# Side-chain edits in a minibinder against UPF0235 protein Metlim_0128

Target, UPF0235 protein Metlim_0128 from Methanomicrobiaceae: MNLEDAVFKSGTGITITLDVSPGSKKTQFPSGYNEWRKAILCRISAPPVDGKANKEIERAVSDFFSIPKRNVSIISGQTSSLKRVLIEGIEPDRAVELLKSSINK

Starting design, an 80-residue minibinder: NNGGGDDDEEERRRRIRAYILHYIGRLREDLRYARRLIRRAARRSRGALIRLLRSSAYRRFLRNFRNTVRKLIQYIRDNL

Modelled complex:
């Protein structure tokens, strides 16, 4: 598992690649890693309607990294299961450490 | 509420359509990505292509793709 392949330095933060599954019973980020797509798995309970899933993604990512929601935004893949998310205020190595710790539980 | 039943059914149909389009979109993206990797491996060598097609990652991809199709079909049956 090479989580580093889904985490990129970007300005004062990072971008991460997510593989999103809506319609789950519980929202879960991170929920694993997809080696084939080089993307972090994210399960979202909200339906993919009127940006509701996108807002829930931003909130789940914000909560996980303890980064204010305004510093988390989806920058690519608004209508796709494969999304890129910008997170400001965290370094790549720290983000990878947190993700690895959560996924390996 | 006056006409609330129609609004609720319309919201339900929108949600169902959105989920169906999401799964279809995911399948399309998965096929595009797989095609790109297969072409890249084939351009490198026949050996690289064979290693990709025999890899556990590719087998997991095929299983996940099949499962996504199955989930889509079941979702359609359950909701339409």
């Amino acid at each position: 598992m090479n989580l580093e392949d889904a985490v990129f330095k970007s300005g004062t933060g990072i971008t991460i690649t997510l593989d999103v599954s809506p319609g789950s019973k519980k929202t879960q980020f991170p929920s694993g890693y997809n080696e084939w797509r080089k993307a972090i798995l994210c399960r979202i309970s909200a339906p993919p309607v009127d940006g509701k899933a996108n807002k829930e993604i931003e909130r789940a990512v914000s909560d996980f990294f303890s980064i204010p929601k305004r510093n988390v935004s989806i920058i690519s893949g608004q209508t796709s299961s494969l999304k890129r998310v910008l997170i400001e205020g965290i370094e790549p190595d720290r983000a990878v450490e947190l993700l690895k710790s959560s996924i390996n539980k | 509420n006056n006409g609330g039943g129609d609004d609720d059914e319309e919201e339900r149909r929108r949600r169902i359509r959105a989920y169906i389009l999401h799964y279809i979109g995911r399948l399309r993206e998965d096929l595009r990505y797989a095609r790109r990797l297969i072409r890249r491996a084939a351009r490198r060598s026949r050996g690289a292509l064979i290693r990709l097609l025999r890899s556990s990652a590719y087998r997991r991809f095929l299983r996940n793709f099949r499962n996504t199709v199955r989930k889509l079909i079941q979702y359609i049956r359950d909701n339409l």

The site consisted mostly of target loops and strands. Target Pro22, Gly23, Pro47 and Pro48 offered a packing surface to the early part of binder helix 1. The middle of that helix faced a polar patch formed by target Asp19, Arg37, Ser80 and Ser81. Beyond it, binder helices 1 and 3 both met target Trp36, and helix 3 also reached target Glu35.

All structures and binding effects described here were predicted by computation, and none was measured. Each candidate was a single edit to the binder, made on the running best, which at first was the starting design.

## Candidate 1: aspartate 30 to glycine

Binder Asp30, on helix 1, formed a salt bridge with target Arg37. The predicted interaction of the glycine variant lost strength against the running best, and the edit was dropped.

The variant could not be placed reliably on the target, so its contacts were unknown. Glycine removes the negative charge and also tends to destabilize a helix, and either effect could have contributed.

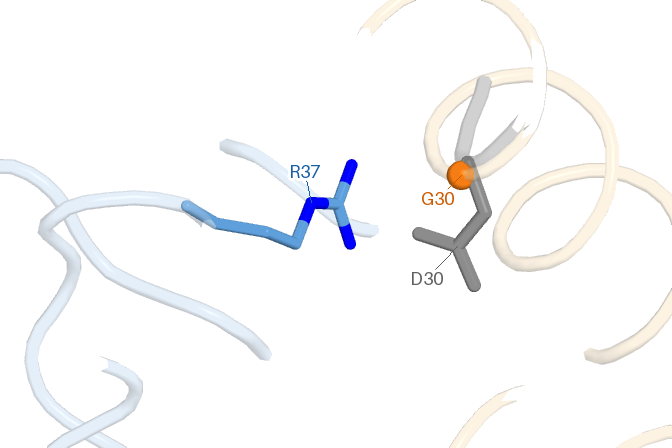
Aspartate 30 to glycine, laid onto the earlier design's pose near target Arg37, with the old side chain in gray, the new residue in orange and the target in blue. Here and below, any dashes link polar atoms that lie close in one sampled model; the description keeps to bonds found in a majority of the models.

## Candidate 2: aspartate 30 to tyrosine

Here an aromatic ring replaced the same binder partner of target Arg37. The computed effect on binding was entered as unfavorable, and Asp30 stayed.

No dependable bound arrangement emerged. Since both a tiny and a bulky neutral residue fell short, the simplest shared explanation was loss of the charge pair.

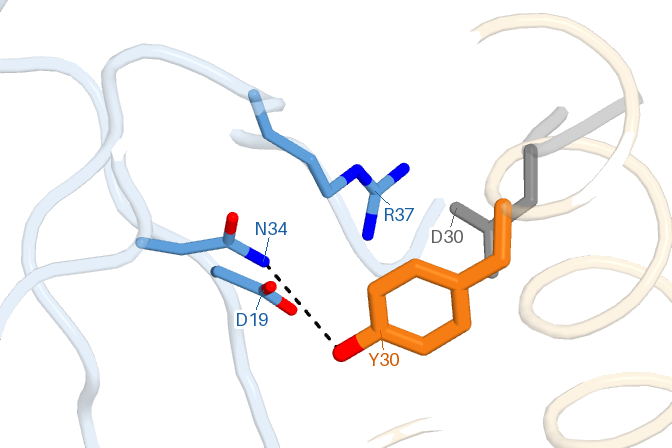
Aspartate 30 to tyrosine, with target Asp19, Asn34 and Arg37.

## Candidate 3: tyrosine 33 to glutamine

Binder Tyr33, one turn further along helix 1, rested against target Trp36. The edit was predicted to be about neutral for binding, so the running best did not change.

Gln33 still lay against target Trp36 and added a hydrogen bond to its backbone. An aromatic ring therefore seemed dispensable here, with the new bond perhaps making up for any packing lost.

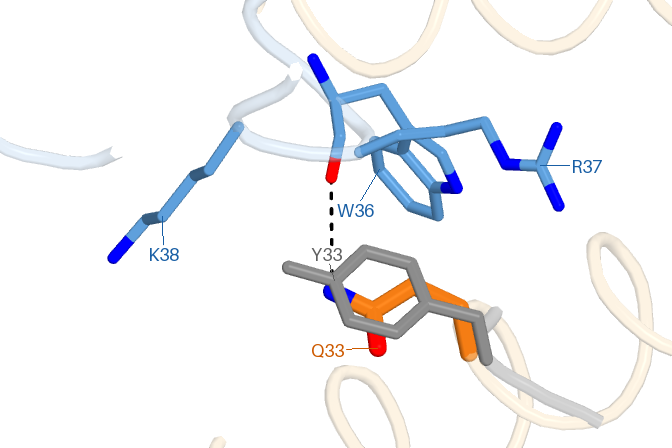
Binder tyrosine 33 to glutamine, with target Trp36, Arg37 and Lys38.

## Candidate 4: arginine 60 to glutamine

Binder Arg60, on helix 3, formed a salt bridge with target Glu35. In the glutamine variant, predicted recognition of the target was better, and it became the running best.

Gln60 hydrogen-bonded to the backbone of target Glu35. Elsewhere, binder Arg26 gained packing against target Arg37, and binder Ala34 against target Trp36. Surface salt bridges often yield little because water competes for both charges. The shorter, neutral side chain may have cost little while letting the helices settle closer to the loop.

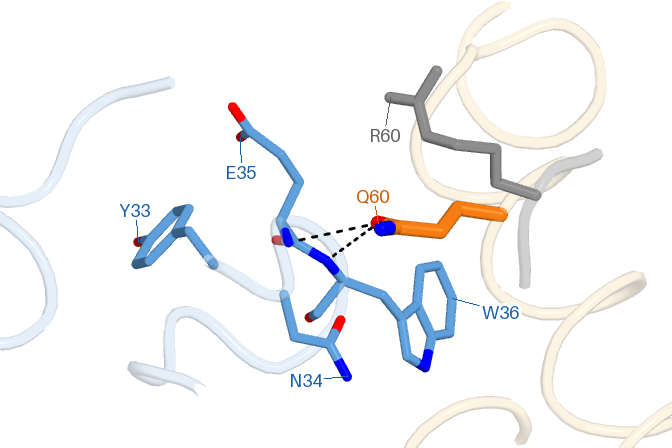
Arginine 60 to glutamine, with target Tyr33, Asn34, Glu35 and Trp36.

## Candidate 5: phenylalanine 61 to isoleucine

Binder Phe61, on helix 3, pressed against target Trp36. With isoleucine, the modelled interaction lost a great deal of strength against the running best, and the edit was rejected.

The variant's position on the target was uncertain. Isoleucine is hydrophobic but shorter and branched near the backbone, so it probably could not reproduce the fit of a flat ring against tryptophan.

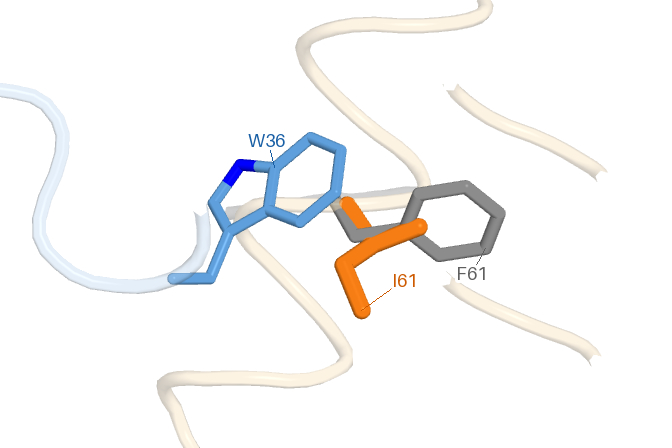
Phenylalanine 61 to isoleucine, with target Trp36.

## Candidate 6: phenylalanine 61 to tryptophan

This edit enlarged the binder ring that met target Trp36. Its predicted effect on binding went down as unfavorable, and Phe61 was retained.

The complex was too uncertain for contacts to be assigned. The penalty was smaller than with isoleucine, suggesting that aromatic character helped but that the larger ring fitted less well than phenylalanine.

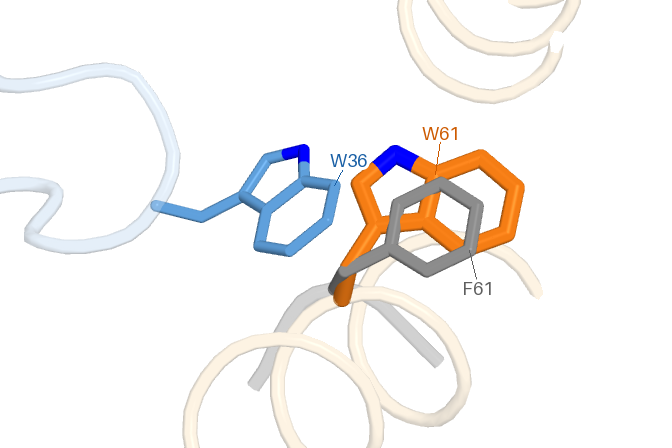
Phenylalanine 61 to tryptophan, with target Trp36.

## Candidate 7: tyrosine 58 to leucine

In the running best, binder Tyr58 on helix 3 also leaned on target Trp36. Leucine was computed to be unfavorable for binding and was not carried forward.

No trustworthy placement was obtained. A plausible reading was that the shorter side chain could not reach as far toward the target's tryptophan.

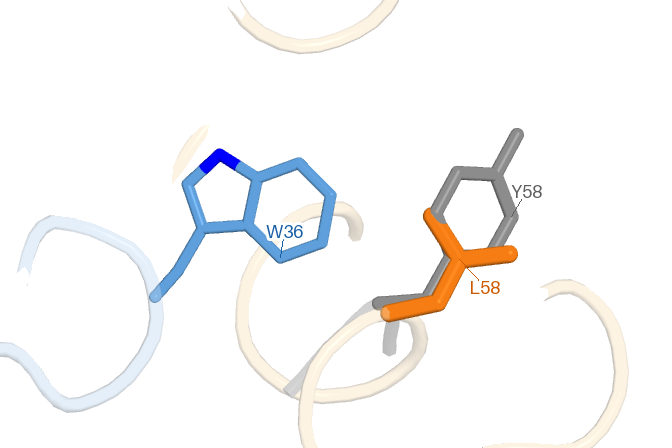
Tyrosine 58 to leucine, with target Trp36.

## Candidate 8: tyrosine 58 to methionine

A flexible, unbranched chain replaced the same binder ring beside target Trp36. Predicted recognition of the target was poorer, so Tyr58 remained.

Met58 made no consistent contact with the target. Together with the leucine result, this suggested that hydrophobicity alone was insufficient and that the reach or rigid shape of tyrosine mattered.

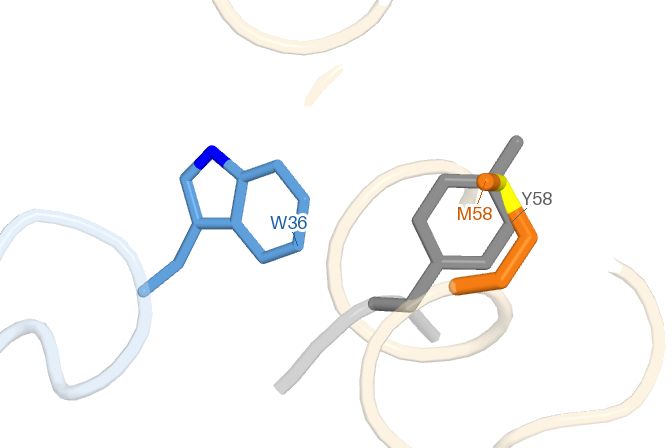
Tyrosine 58 to methionine, with target Trp36.

## Candidate 9: arginine 26 to tryptophan

Binder Arg26, in the middle of helix 1, formed a salt bridge with target Asp19 and lay against target Arg37 despite their like charges. The tryptophan variant's predicted interaction was far weaker than that of the running best, and it was discarded.

Its binding geometry remained unresolved. The edit removed a charge pair and put a bulky ring at a polar patch, both likely costs.

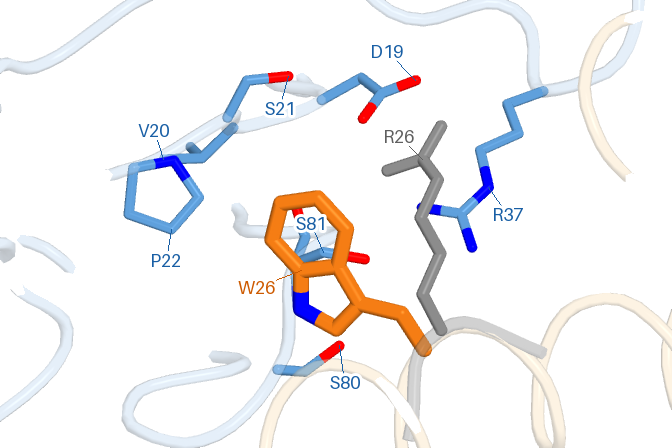
Arginine 26 to tryptophan, laid onto the earlier design's pose, with target residues including Asp19, Pro22, Arg37 and Ser81.

## Candidate 10: arginine 26 to histidine

A smaller, polar ring took the place of the binder arginine that paired with target Asp19. The computed effect on binding was listed as unfavorable, and Arg26 stayed.

Contacts could not be read with confidence. Histidine is short and mostly uncharged at neutral pH, so it probably could not sustain the salt bridge. Its modest size and polarity may explain why it cost less than tryptophan.

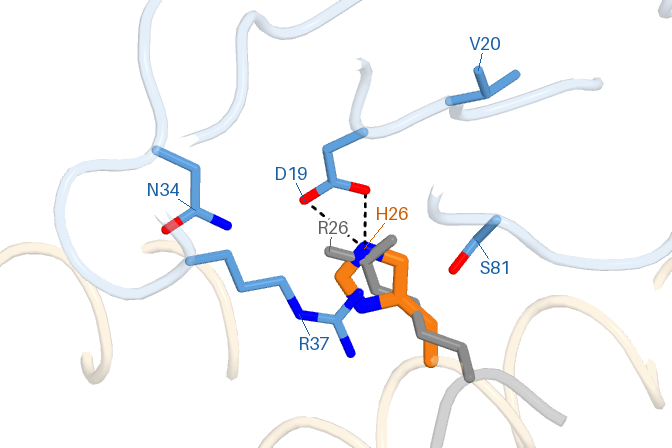
Arginine 26 to histidine, with target Asp19, Val20, Asn34, Arg37 and Ser81.

## Candidate 11: arginine 26 to glutamate

This edit reversed the binder's charge next to target Asp19 and Arg37. It was predicted to be strongly unfavorable for binding and was dropped.

The variant had no reliable pose. An acid might in principle have paired with target Arg37, but the outcome suggested that target Asp19 mattered more, with an attraction turned into a repulsion.

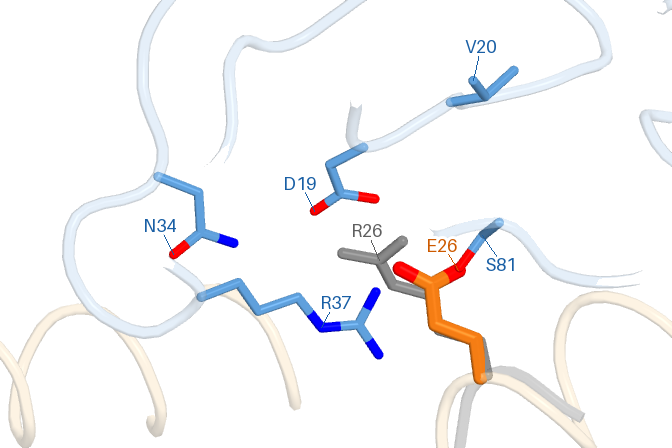
Arginine 26 to glutamate, with target Asp19, Val20, Asn34, Arg37 and Ser81.

## Candidate 12: arginine 26 to aspartate

A shorter acid replaced the binder's salt-bridge partner for target Asp19. Modelled recognition of the target was much poorer, and the running best stood.

The bound arrangement was again doubtful. All four replacements were consistent with a need for a long, positive side chain, even with target Arg37 close by.

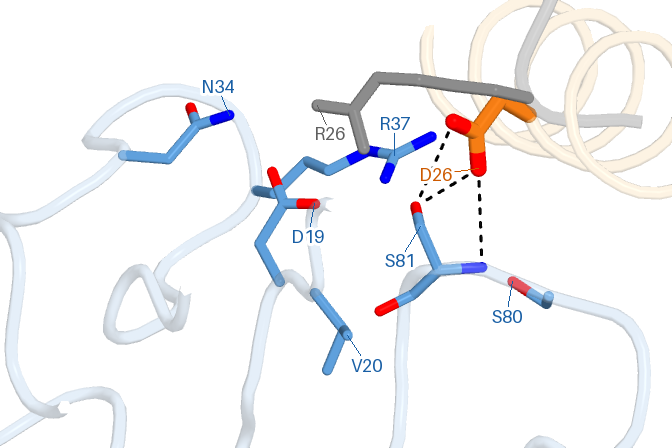
Arginine 26 to aspartate, with target residues including Asp19, Arg37, Ser80 and Ser81.

## Candidate 13: tyrosine 19 to methionine

Binder Tyr19, on helix 1, covered target Pro22, Gly23, Pro47 and Pro48 and hydrogen-bonded to the backbone of that glycine. The methionine variant's predicted interaction gained strength over the running best, and Met19 was carried forward with Gln60.

Met19 kept the packing against target Pro22, Gly23 and Pro48 but gave up Pro47 and the hydrogen bond. Binder Gln60 also gained contact with target Asn34. The local contacts did not explain the improvement, although a flexible chain may have let the whole binder seat more comfortably.

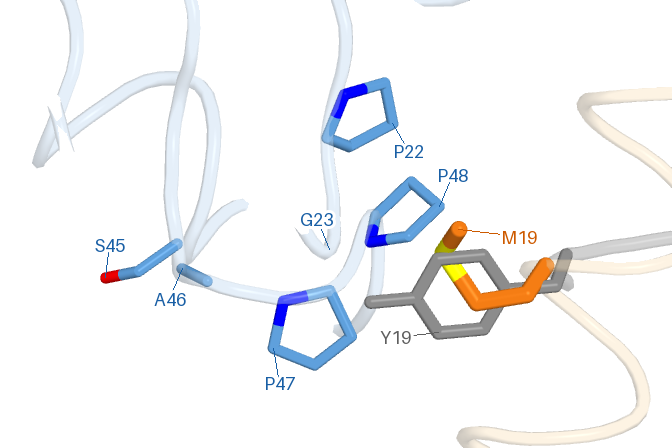
Tyrosine 19 to methionine, with target residues including Pro22, Gly23, Pro47 and Pro48.

## Candidate 14: arginine 15 to methionine

Binder Arg15, early in helix 1, lay against target Pro47. The predicted effect on binding was entered as essentially null, and the edit was not kept.

Met15 touched the same proline. The contact probably depended on a stretch of nonpolar chain, which both residues supply, more than on charge.

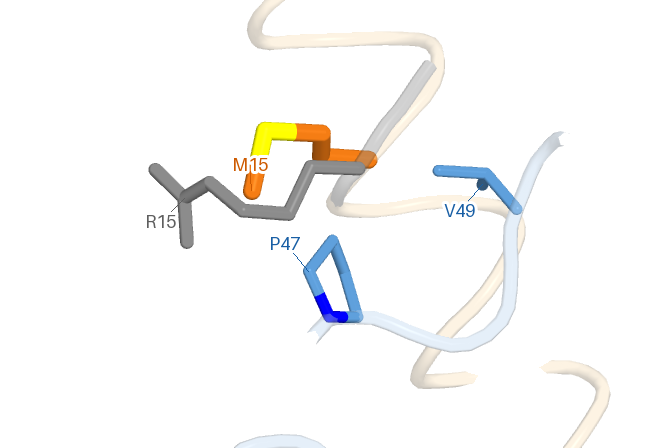
Arginine 15 to methionine, with target Pro47 and Val49.

## Candidate 15: tyrosine 33 to leucine

Binder Tyr33 still rested on target Trp36 in the running best. Leucine was predicted to be strongly favorable for binding, and this variant became the running best.

Leu33 packed against both target Trp36 and Arg37. Glutamine had made little difference in an earlier background, so removing the ring was probably not enough. A compact, nonpolar residue that favors helices may have better suited the space beside the two target residues.

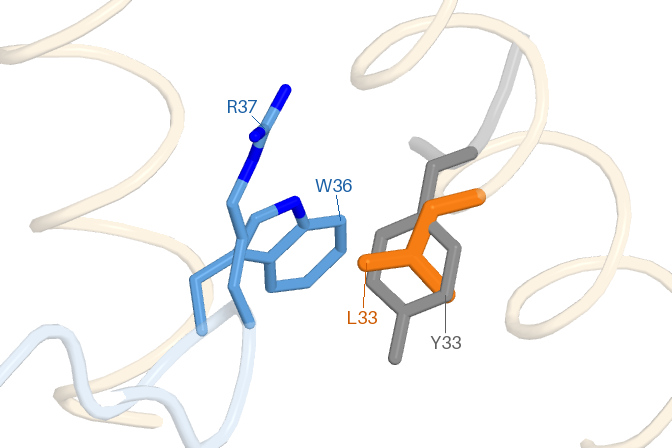
Binder tyrosine 33 to leucine, with target Trp36 and Arg37.

## Candidate 16: phenylalanine 61 to leucine

Leucine replaced the ring of binder Phe61 against target Trp36. In this variant, predicted recognition of the target was far poorer, and Phe61 was kept.

Leu61 still touched target Trp36, so a missing contact did not account for the drop. With both aliphatic replacements very costly and tryptophan less so, the position appeared to need a flat ring of about phenylalanine's size.

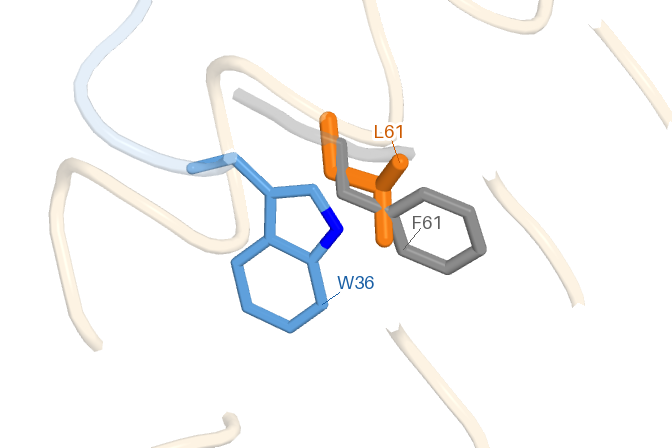
Phenylalanine 61 to leucine, with target Trp36.

## The best design and what the predictions favored

Best design overall: NNGGGDDDEEERRRRIRAMILHYIGRLREDLRLARRLIRRAARRSRGALIRLLRSSAYRQFLRNFRNTVRKLIQYIRDNL

It carried arginine 60 to glutamine, tyrosine 19 to methionine and tyrosine 33 to leucine. Its predicted binding ranked far above that of the starting design, and its interface was modelled with confidence.

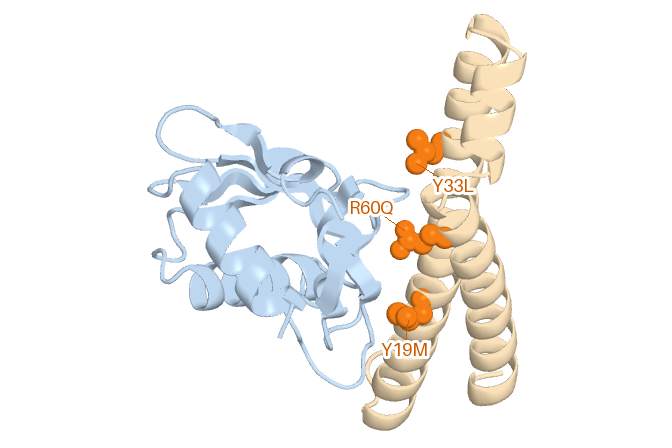
The whole final complex, with the target in pale blue, the binder in pale orange and the side chains that differ from the start as orange spheres.

Around target Trp36, the predictions favored a hydrophobic cluster with a particular shape at each tested position: binder Leu33 on helix 1, and the rings of Tyr58 and Phe61 on helix 3. Binder Ala34, Leu37 and Ala57 completed the cluster but were not varied. At its edge, neutral binder Gln60, bonded to the backbone of target Glu35, was preferred to a salt-bridging arginine.

At the polar patch, they favored complementary charges, with binder Arg26 facing target Asp19 and binder Asp30 facing target Arg37. The salt bridges from binder Glu29 to target Arg37 and from binder Arg14 to target Asp50 went untested. Over the target's prolines, flexible methionine was preferred to tyrosine at binder position 19, while position 15 accepted arginine or methionine.

The binder changes to avoid, by these predictions, were removing the charge at 26 or 30, reversing it at 26, exchanging the ring at 58 or 61 for an aliphatic chain, and enlarging the ring at 61.